# A nanobody against a CT398-like coiled coil hairpin protein

The surface covered by this nanobody was mostly helical, and it brought together basic, acidic and hydrophobic side chains from two distant stretches of the target sequence. The target was a CT398-like coiled coil hairpin domain-containing protein from an Anaerolineae bacterium. None of the binders was made or assayed, and all structures and binding effects were computed.

Target sequence: MTTQAALLWELQTLDLNLVKRRRRLKEIAALLGDHQQITQKRESLNAAETALRPVQTRSRDLDLEIKGLVQKAKTASDLLYSGKVRNPKELEDLQEEIAGLQKRQKQLEDSLIEVYLDIEERQTGIKSLQADLEALLQTEGTEHQKLHREAQKLQEELQDLEQTRQTAVQKIDPTALKKYDSMWVAKKGTPVSRLEGESCKLCGVEQTTIIVQKVHRGQELIFCHVCGRILS

Starting nanobody: QVQLQESGGGLVQAGGSLRLSCVASGRYGLLSERVWFRQAPGKERKFVAAIEDESTNYAESVKGRFTISRDNAKNTVHLQMNSLKPEDTAVYYCHSEDGRLVIDYWGKGTQVTVSS

Co-folded model of the target and the binder:
């Protein structure tokens, strides 16, 4: 069973990974200085890739819903023609159900076509941005080309980590998250400390047996009595 | 969003004193560090003083004359400037960085003018 403290430990690991990459991107921006065409094109590419993700998710969701409607309509059709339903009113209701399912299926299929066209247009735009960026990179010296490639990789990793963070936060009580957030600055990016044996790992101070037992039970957030960090 | 606002600038005679304030407001409250920079006309922005927790750091040109301090209850950092010289004439900017998002925040600046 995953405790709130364990979830906050995982969130802290994610946040530290995010900070590391954000810090490196800022450093790269300073090293590149006034290479705004490449930076602007990279930002445009990232924005386009980020905007494509929810559209692709919608396409998958529609496809799954359509498959569900097809199966429901087939099940209802099989029942209609089975001979097991003999009440005329029930047969009429079943026919109306099948028609309604098929109408909804058609509506979703039309929507899915529109989503596919949107995806194709967006993918064409992304390919064009990639070609533009590659052409711009060909005019750079080797050191700046390496920095630009590193920046692109970091931006992709940040997109993935930020998405993972959104999912992780959903599992955390809002009160616990607020406490974690309020501690970030004061604890210099480590609001959570592991309990190693009976000791807070980050400050080294041994905790009482009662505190250790409360940490293991995981029913509430428990704090190191010396440094104030959340024990996990 | 975090906003930084400076106050306390003005005109003062050489040898005088001024006290600058930088108030932080916004979503995350206190920032981990606060830094004063200054920019003289036609020159680059230069470091003046910084405070992080209880640690302070000063540019050599202001050591012994300027003191930076923090009032955590008011999210305010002060720069006490004593024994002011004409070369201290500049726009003074308050700066901080959000350490988690890695975003720089700057105030609009306050003018300090030291007459001879």
């Amino acid at each position: 069973m995953t405790t709130q403290a364990a979830l906050l430990w995982e969130l802290q690991t994610l946040d530290l990974n995010l900070v590391k990459r954000r810090r490196r991107l800022k450093e790269i921006a300073a090293l590149l200085g006034d290479h705004q065409q490449i930076t602007q094109k990279r930002e445009s590419l990232n924005a386009a890739e980020t905007a494509l993700r929810p559209v692709q998710t919608r396409s998958r969701d529609l496809d799954l819903e359509i498959k569900g409607l097809v199966q429901k309509a087939k099940t209802a059709s099989d029942l209609l023609y089975s001979g097991k339903v003999r009440n005329p009113k029930e047969l009429e209701d079943l026919q109306e159900e099948i028609a309604g399912l098929q109408k909804r299926q058609k509506q979703l299929e039309d929507s899915l076509i529109e989503v596919y066209l949107d995806i194709e247009e967006r993918q064409t735009g992304i390919k064009s941005l990639q070609a533009d960026l590659e052409a711009l990179l060909q005019t750079e010296g080797t050191e700046h080309q390496k920095l630009h490639r590193e920046a692109q990789k970091l931006q992709e990793e940040l997109q993935d980590l930020e998405q993972t963070r959104q999912t992780a936060v959903q599992k955390i009580d809002p009160t616990a998250l607020k406490k974690y957030d309020s501690m970030w600055v004061a604890k210099k990016g480590t609001p959570v400390s592991r309990l190693e044996g009976e000791s807070c790992k980050l400050c080294g101070v041994e905790q009482t047996t009662i505190i250790v037992q409360k940490v293991h039970r995981g029913q509430e957030l428990i704090f190191c009595h010396v440094c104030g960090r959340i024990l996990s | 969003q975090v906003q930084l606002q400076e106050s306390g600038g003005g005109l003062v005679q050489a040898g005088g004193s001024l006290r600058l304030s930088c108030v932080a407001s916004g979503r995350y409250g206190l920032l981990s560090e606060r830094v004063w920079f200054r920019q003289a006309p036609g020159k680059e922005r230069k470091f003046v003083a910084a405070i992080e927790d209880e640690s302070t750091n000063y540019a050599e040109s202001v050591k012994g004359r300027f003191t930076i301090s923090r009032d955590n209850a008011k999210n305010t950092v002060h720069l006490q400037m004593n024994s002011l010289k004409p070369e201290d004439t500049a726009v003074y900017y308050c700066h901080s960085e959000d350490g988690r998002l890695v975003i720089d925040y700057w105030g609009k600046g306050t003018q300090v003018t030291v007459s001879s």

Residues are numbered sequentially along each chain, without an antibody numbering scheme. On the target, the site comprised D15, V19, R22, R23, K26, R165, Y180, D181, S182, W184 and V185 in helices, and K188 in a loop. All substitutions were in the binder, and each design was built on the running best and compared with it.

## The binder loops near target V185

The first design carried L30G/R34M in CDR1. L30 had only grazed target V185, and R34 had no persistent target contact. The predicted effect on binding was essentially null, and the starting sequence remained the running best. G30 still grazed V185 and M34 made no lasting contact, suggesting that neither original side chain contributed much.

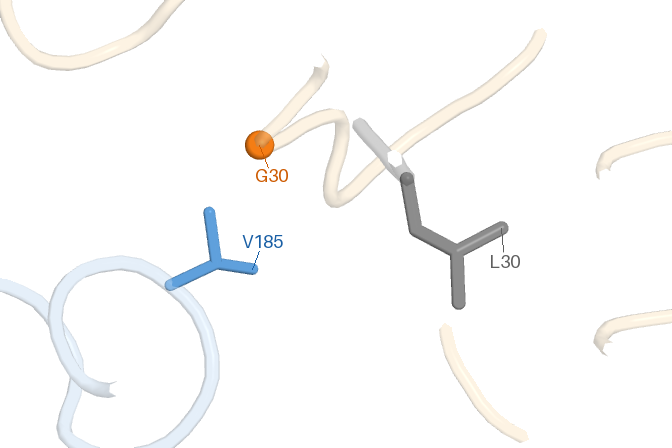
L30G near target V185, with the old binder laid onto the new pose; in close-ups the old side chain is gray, the new one orange and target residues blue. Each close-up shows one of several predicted models, with close polar atoms joined by dashes; the text counts only contacts that most of the models share.

S32L/G99P changed CDR1 and CDR3. S32 had brushed target V185, while G99 lay lightly against V19, R23 and W184. With this pair engineered in, the binder was predicted to be a tighter partner, and both substitutions were carried forward. P99 packed against V185, L32 had no regular contact, and binder R100 lost its packing with target V19. Proline may have stiffened CDR3 while offering a nonpolar ring to the valine, although its contribution was not separated from that of L32.

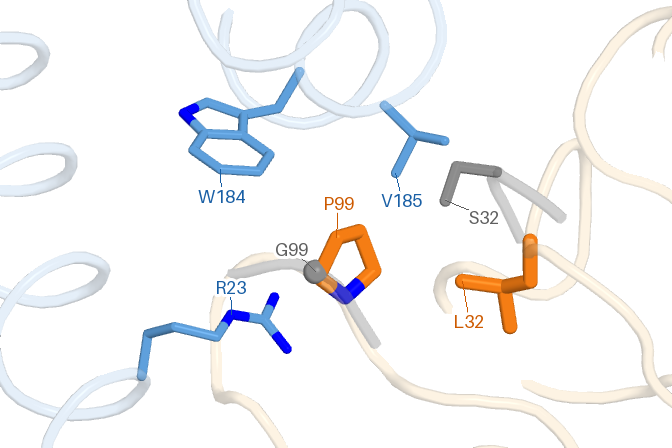
G99P and S32L with target R23, W184 and V185.

## CDR3 and the charged helical surface

L101F/D104T replaced a CDR3 leucine that skimmed target R22 and an aspartate that formed a salt bridge with K26. The calculations rendered this binder far less potent at binding than the running best. No reliable binding mode emerged, so new contacts could not be assigned. Threonine cannot balance the lysine's charge, though the bulkier phenylalanine may also have disturbed the loop.

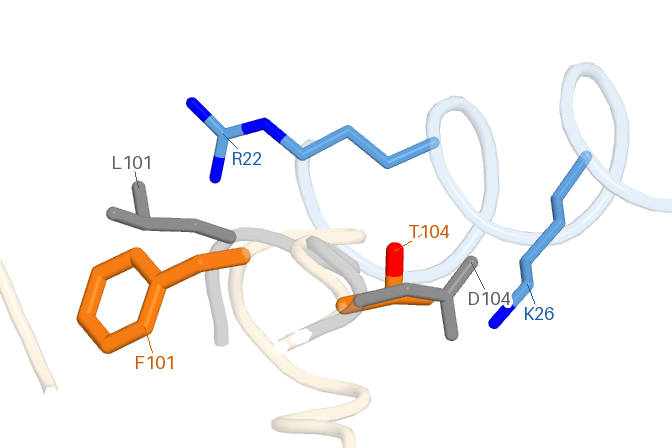
L101F and D104T laid onto the earlier design's pose, with target R22 and K26.

In E97W/V102E, the residues replaced were a CDR3 glutamate salt-bridged to target R23 and K26 and a valine resting against R22, R23 and K26. The pair was predicted to hinder binding severely, and the complex could not be modelled with confidence. An acid at 102 evidently did not make up for losing one at 97. Valine may also suit its place because arginine and lysine have nonpolar stems beneath their charged tips.

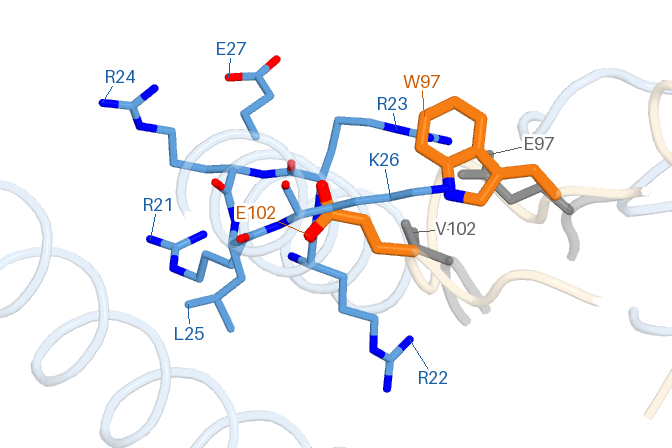
V102E and E97W laid onto the earlier design's pose, with target residues including R22, R23 and K26.

L31W/R100Y altered a CDR1 leucine with no sustained contact and a deeply engaged CDR3 arginine. R100 formed salt bridges with target D15 and D181, packed against D15 and W184, and made a backbone hydrogen bond to R22, while lying near the like-charged R165. The modelled binder fell far short of the running best. Y100 kept the packing and backbone bond and hydrogen-bonded to D15 and R165, while W31 just reached V185. Neutral hydrogen bonds were probably a poor exchange for the salt bridges, even with the nearby repulsion removed.

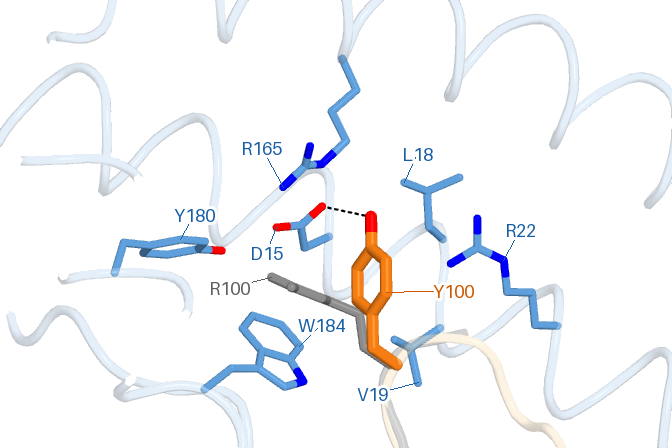
R100Y with target residues including D15, R22, R165 and W184.

E97R/D104N changed both the glutamate paired with target R23 and K26 and the aspartate paired with K26. Its computed effect on binding was strongly unfavorable, and the binder found no dependable position. The pair removed the complementary acids and brought a positive charge toward an already basic patch, which probably made the surfaces repel.

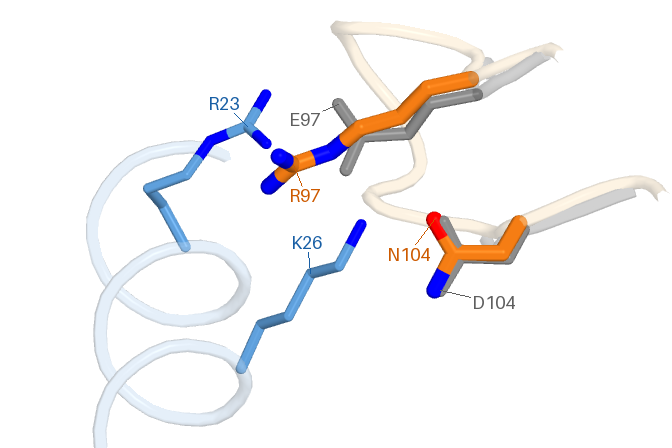
E97R and D104N laid onto the earlier design's pose, with target R23 and K26.

L31V/R100Q shortened the noncontacting CDR1 leucine and replaced the arginine that bridged target D15 and D181. The target was expected to find this design a much looser partner. Its placement was too uncertain for contacts to be read. Glutamine can donate hydrogen bonds, but it is shorter than arginine and uncharged, so it probably could not satisfy the aspartates.

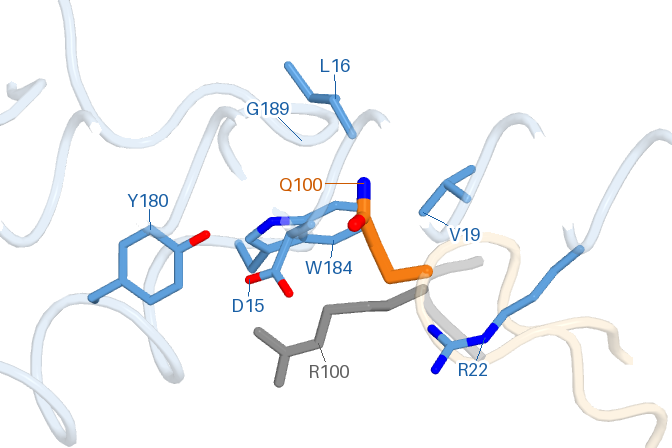
R100Q laid onto the earlier design's pose, with target residues including D15, R22 and W184.

E97I/D104R returned to the CDR3 acids, which shared target K26, with E97 also reaching R23. These substitutions were predicted to leave the binder far less potent, and no credible complex was obtained. Isoleucine offered the basic residues no countercharge, and an arginine at 104 would be expected to repel K26.

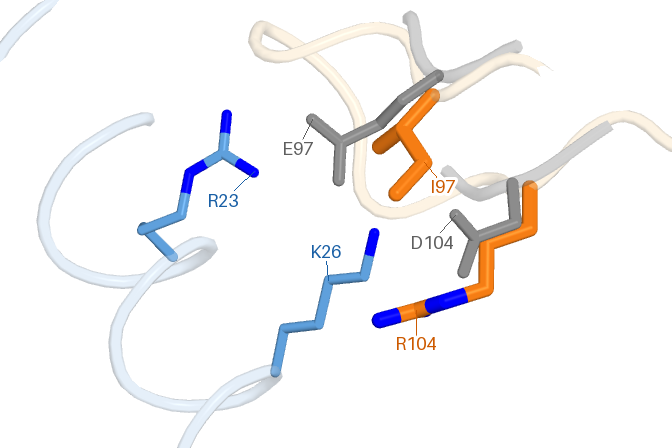
D104R and E97I laid onto the earlier design's pose, with target R23 and K26.

P99F/R100M replaced the proline lying against target V185 and the arginine paired with D15 and D181. In the model, this combination greatly hindered binding. F99 packed against W184 and K188, and binder L30 gained packing with V185. M100 retained the contacts with D15 and W184 and the backbone bond to R22, but no salt bridge. As with tyrosine, filling the space at 100 seemed insufficient without the charge, although losing the proline may have added to the cost.

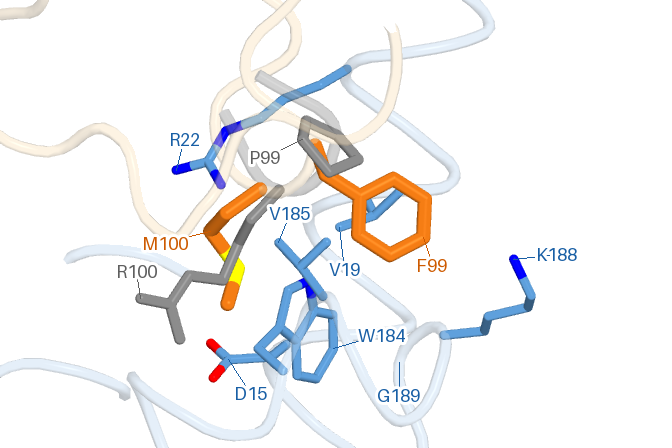
R100M and P99F with target residues including D15, W184, V185 and K188.

## CDR1 and the contacts with target D181, R23 and K26

R27K/E97T exchanged a CDR1 arginine that lightly touched target D181 and the glutamate bridging R23 and K26. The design appeared, by prediction, to underperform the running best by a wide margin. K27 had no stable contact and T97 only grazed K26, while binder R100 regained packing with V19. Because the change at 27 was conservative and peripheral, the lost salt bridges at 97 were the likelier cause.

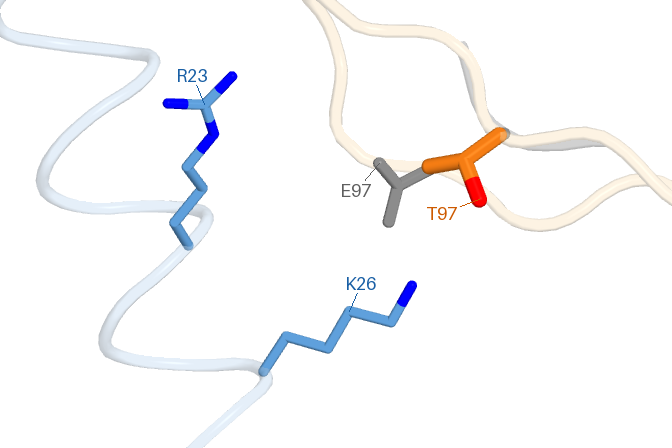
E97T with target R23 and K26.

Y28I/L31G was confined to CDR1, where Y28 leaned on target D181 and L31 made no consistent contact. The predicted effect was about neutral, and the running best was retained. Neither new residue engaged the target steadily. The tyrosine's packing therefore seemed dispensable here, and the tolerance of glycine at 31 pointed toward R100 as the main source of the earlier losses involving both positions.

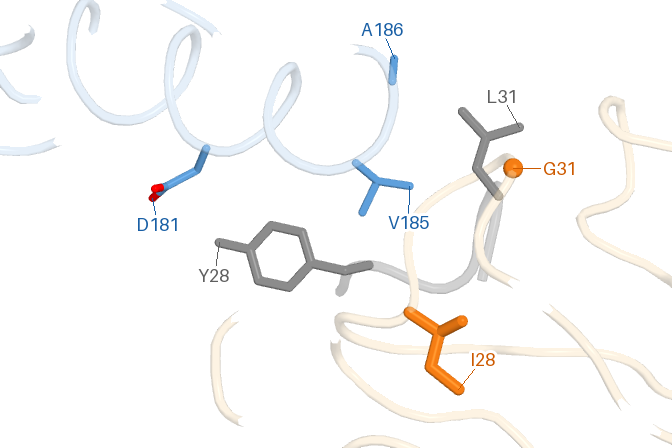
Y28I and L31G with target D181, V185 and A186.

L31F/E97P combined a change at the same noncontacting leucine with replacement of the glutamate facing target R23 and K26. Engineering it in was predicted to give a far looser partner, whose orientation on the target remained unresolved. Proline removed the charge and may also have distorted the CDR3 backbone, while any effect of F31 could not be distinguished.

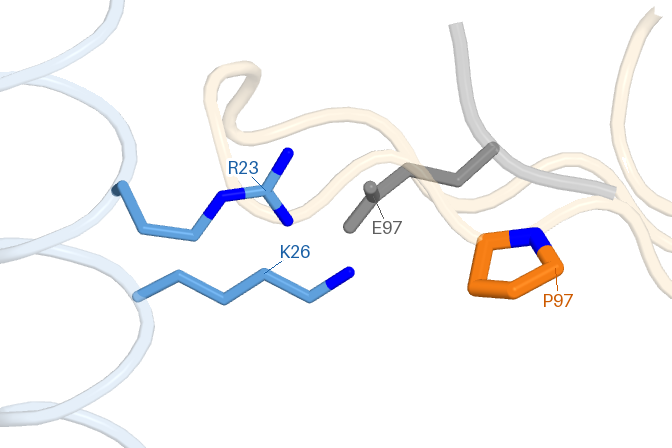
E97P laid onto the earlier design's pose, with target R23 and K26.

## The salt bridges of CDR3 and CDR2

E97Q/D104W placed an amide and a large aromatic where the CDR3 acids had met target R23 and K26. Computed binding potency dropped far below that of the running best, and no trustworthy pose was found. Glutamine nearly preserves the shape of glutamate, so the result was consistent with a need for charge, although the bulk of tryptophan offered another explanation.

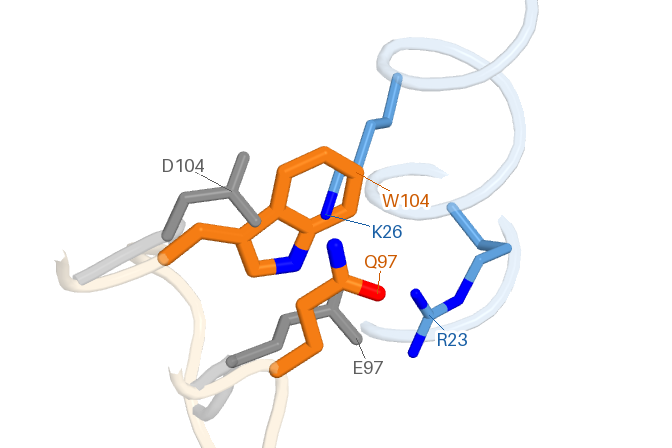
E97Q and D104W laid onto the earlier design's pose, with target R23 and K26.

R100N/L101S put small polar residues in place of the arginine engaging target D15, D181 and W184 and the leucine brushing R22. For this binder, the pair was predicted to be a serious hindrance, and the model settled on no clear interface. Asparagine has neither the reach nor the charge of arginine, which probably left the acidic site unsatisfied.

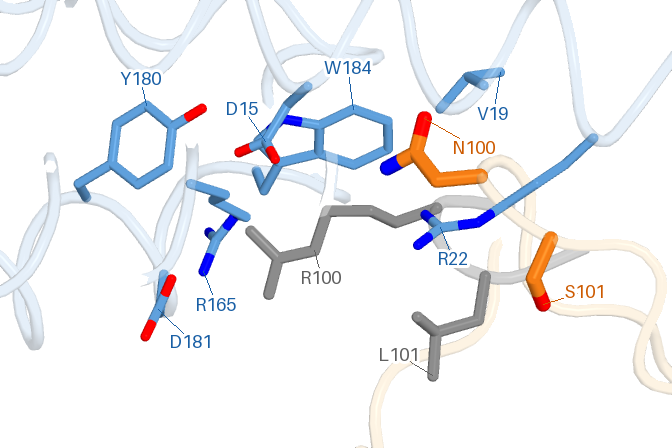
R100N and L101S laid onto the earlier design's pose, with target residues including D15, R22, D181 and W184.

D53S/E97D removed a CDR2 aspartate that formed a salt bridge with target K188 and shortened the acid paired with R23 and K26. The resulting binder was predicted to trail the running best badly, and it could not be placed reliably. Position 97 remained negative, so the shorter reach of aspartate, the loss of the K188 pairing, or both could have been responsible.

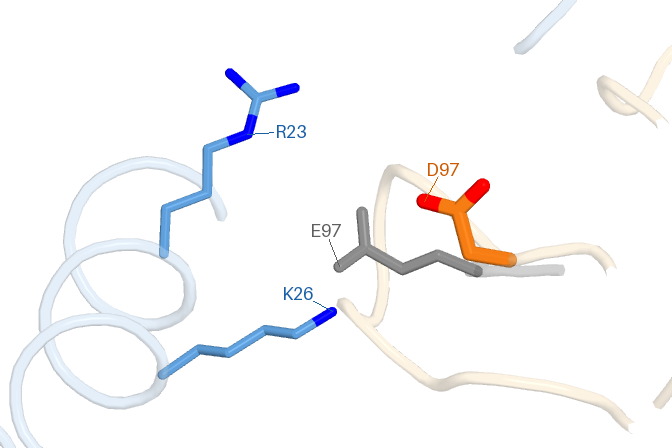
E97D with target R23 and K26.

## The margins of CDR1 and CDR2

L30P/E52Y changed a CDR1 leucine in glancing contact with target V185 and a CDR2 glutamate with no regular partner. Its predicted effect on binding was favorable, and it became the running best. P30 still only grazed V185, and Y52 made no persistent contact. Nearby, however, binder R27 gained packing with target D181 and a hydrogen bond between its backbone and that of S182, while Y28 came to rest against W184. Proline may have helped to position CDR1, but the substituted residues' own contacts did not explain the gain, and neither was tried alone.

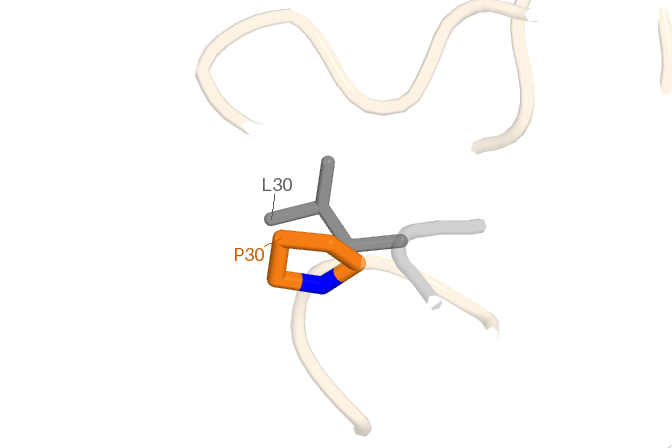
L30P, with no target residue close enough to be drawn.

## The interface as a whole

The best design overall carried L30P/S32L/E52Y/G99P. It was predicted to bind far better than the starting nanobody, with moderate confidence in the modelled interface.

Final nanobody: QVQLQESGGGLVQAGGSLRLSCVASGRYGPLLERVWFRQAPGKERKFVAAIYDESTNYAESVKGRFTISRDNAKNTVHLQMNSLKPEDTAVYYCHSEDPRLVIDYWGKGTQVTVSS

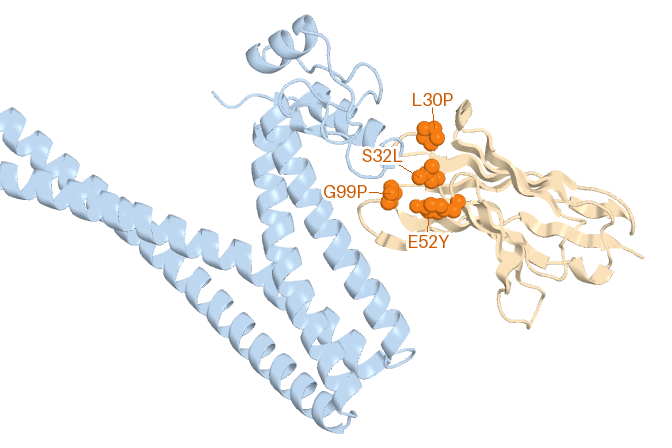
The final complex, with the target pale blue, the binder pale orange and side chains that differ from the start as orange spheres.

The predictions favored a CDR3 whose charges complemented the target. Binder position 100 was best served by arginine, which paired with target D15 and D181 and packed against V19 and W184. Position 97 favored glutamate, facing R23 and K26. Every design that changed either residue fared far worse, though always with a second substitution present. Binder D104 paired with K26, D53 paired with K188, and V102 lay against R22, R23 and K26. These appeared worth keeping, on less direct evidence.

Around that charged core, the models favored nonpolar contact with target W184 and V185. In the final complex, binder Y28 and P99 packed against both, L32 met V185, and R27 held the edge at D181 and S182. Prolines at 30 and 99 each accompanied a predicted gain, while positions 28, 30, 31 and 34 tolerated some change. The predictions argued against neutralizing, shortening or reversing the acids that face the basic helix, and against trading the charge of R100 for packing or neutral hydrogen bonds.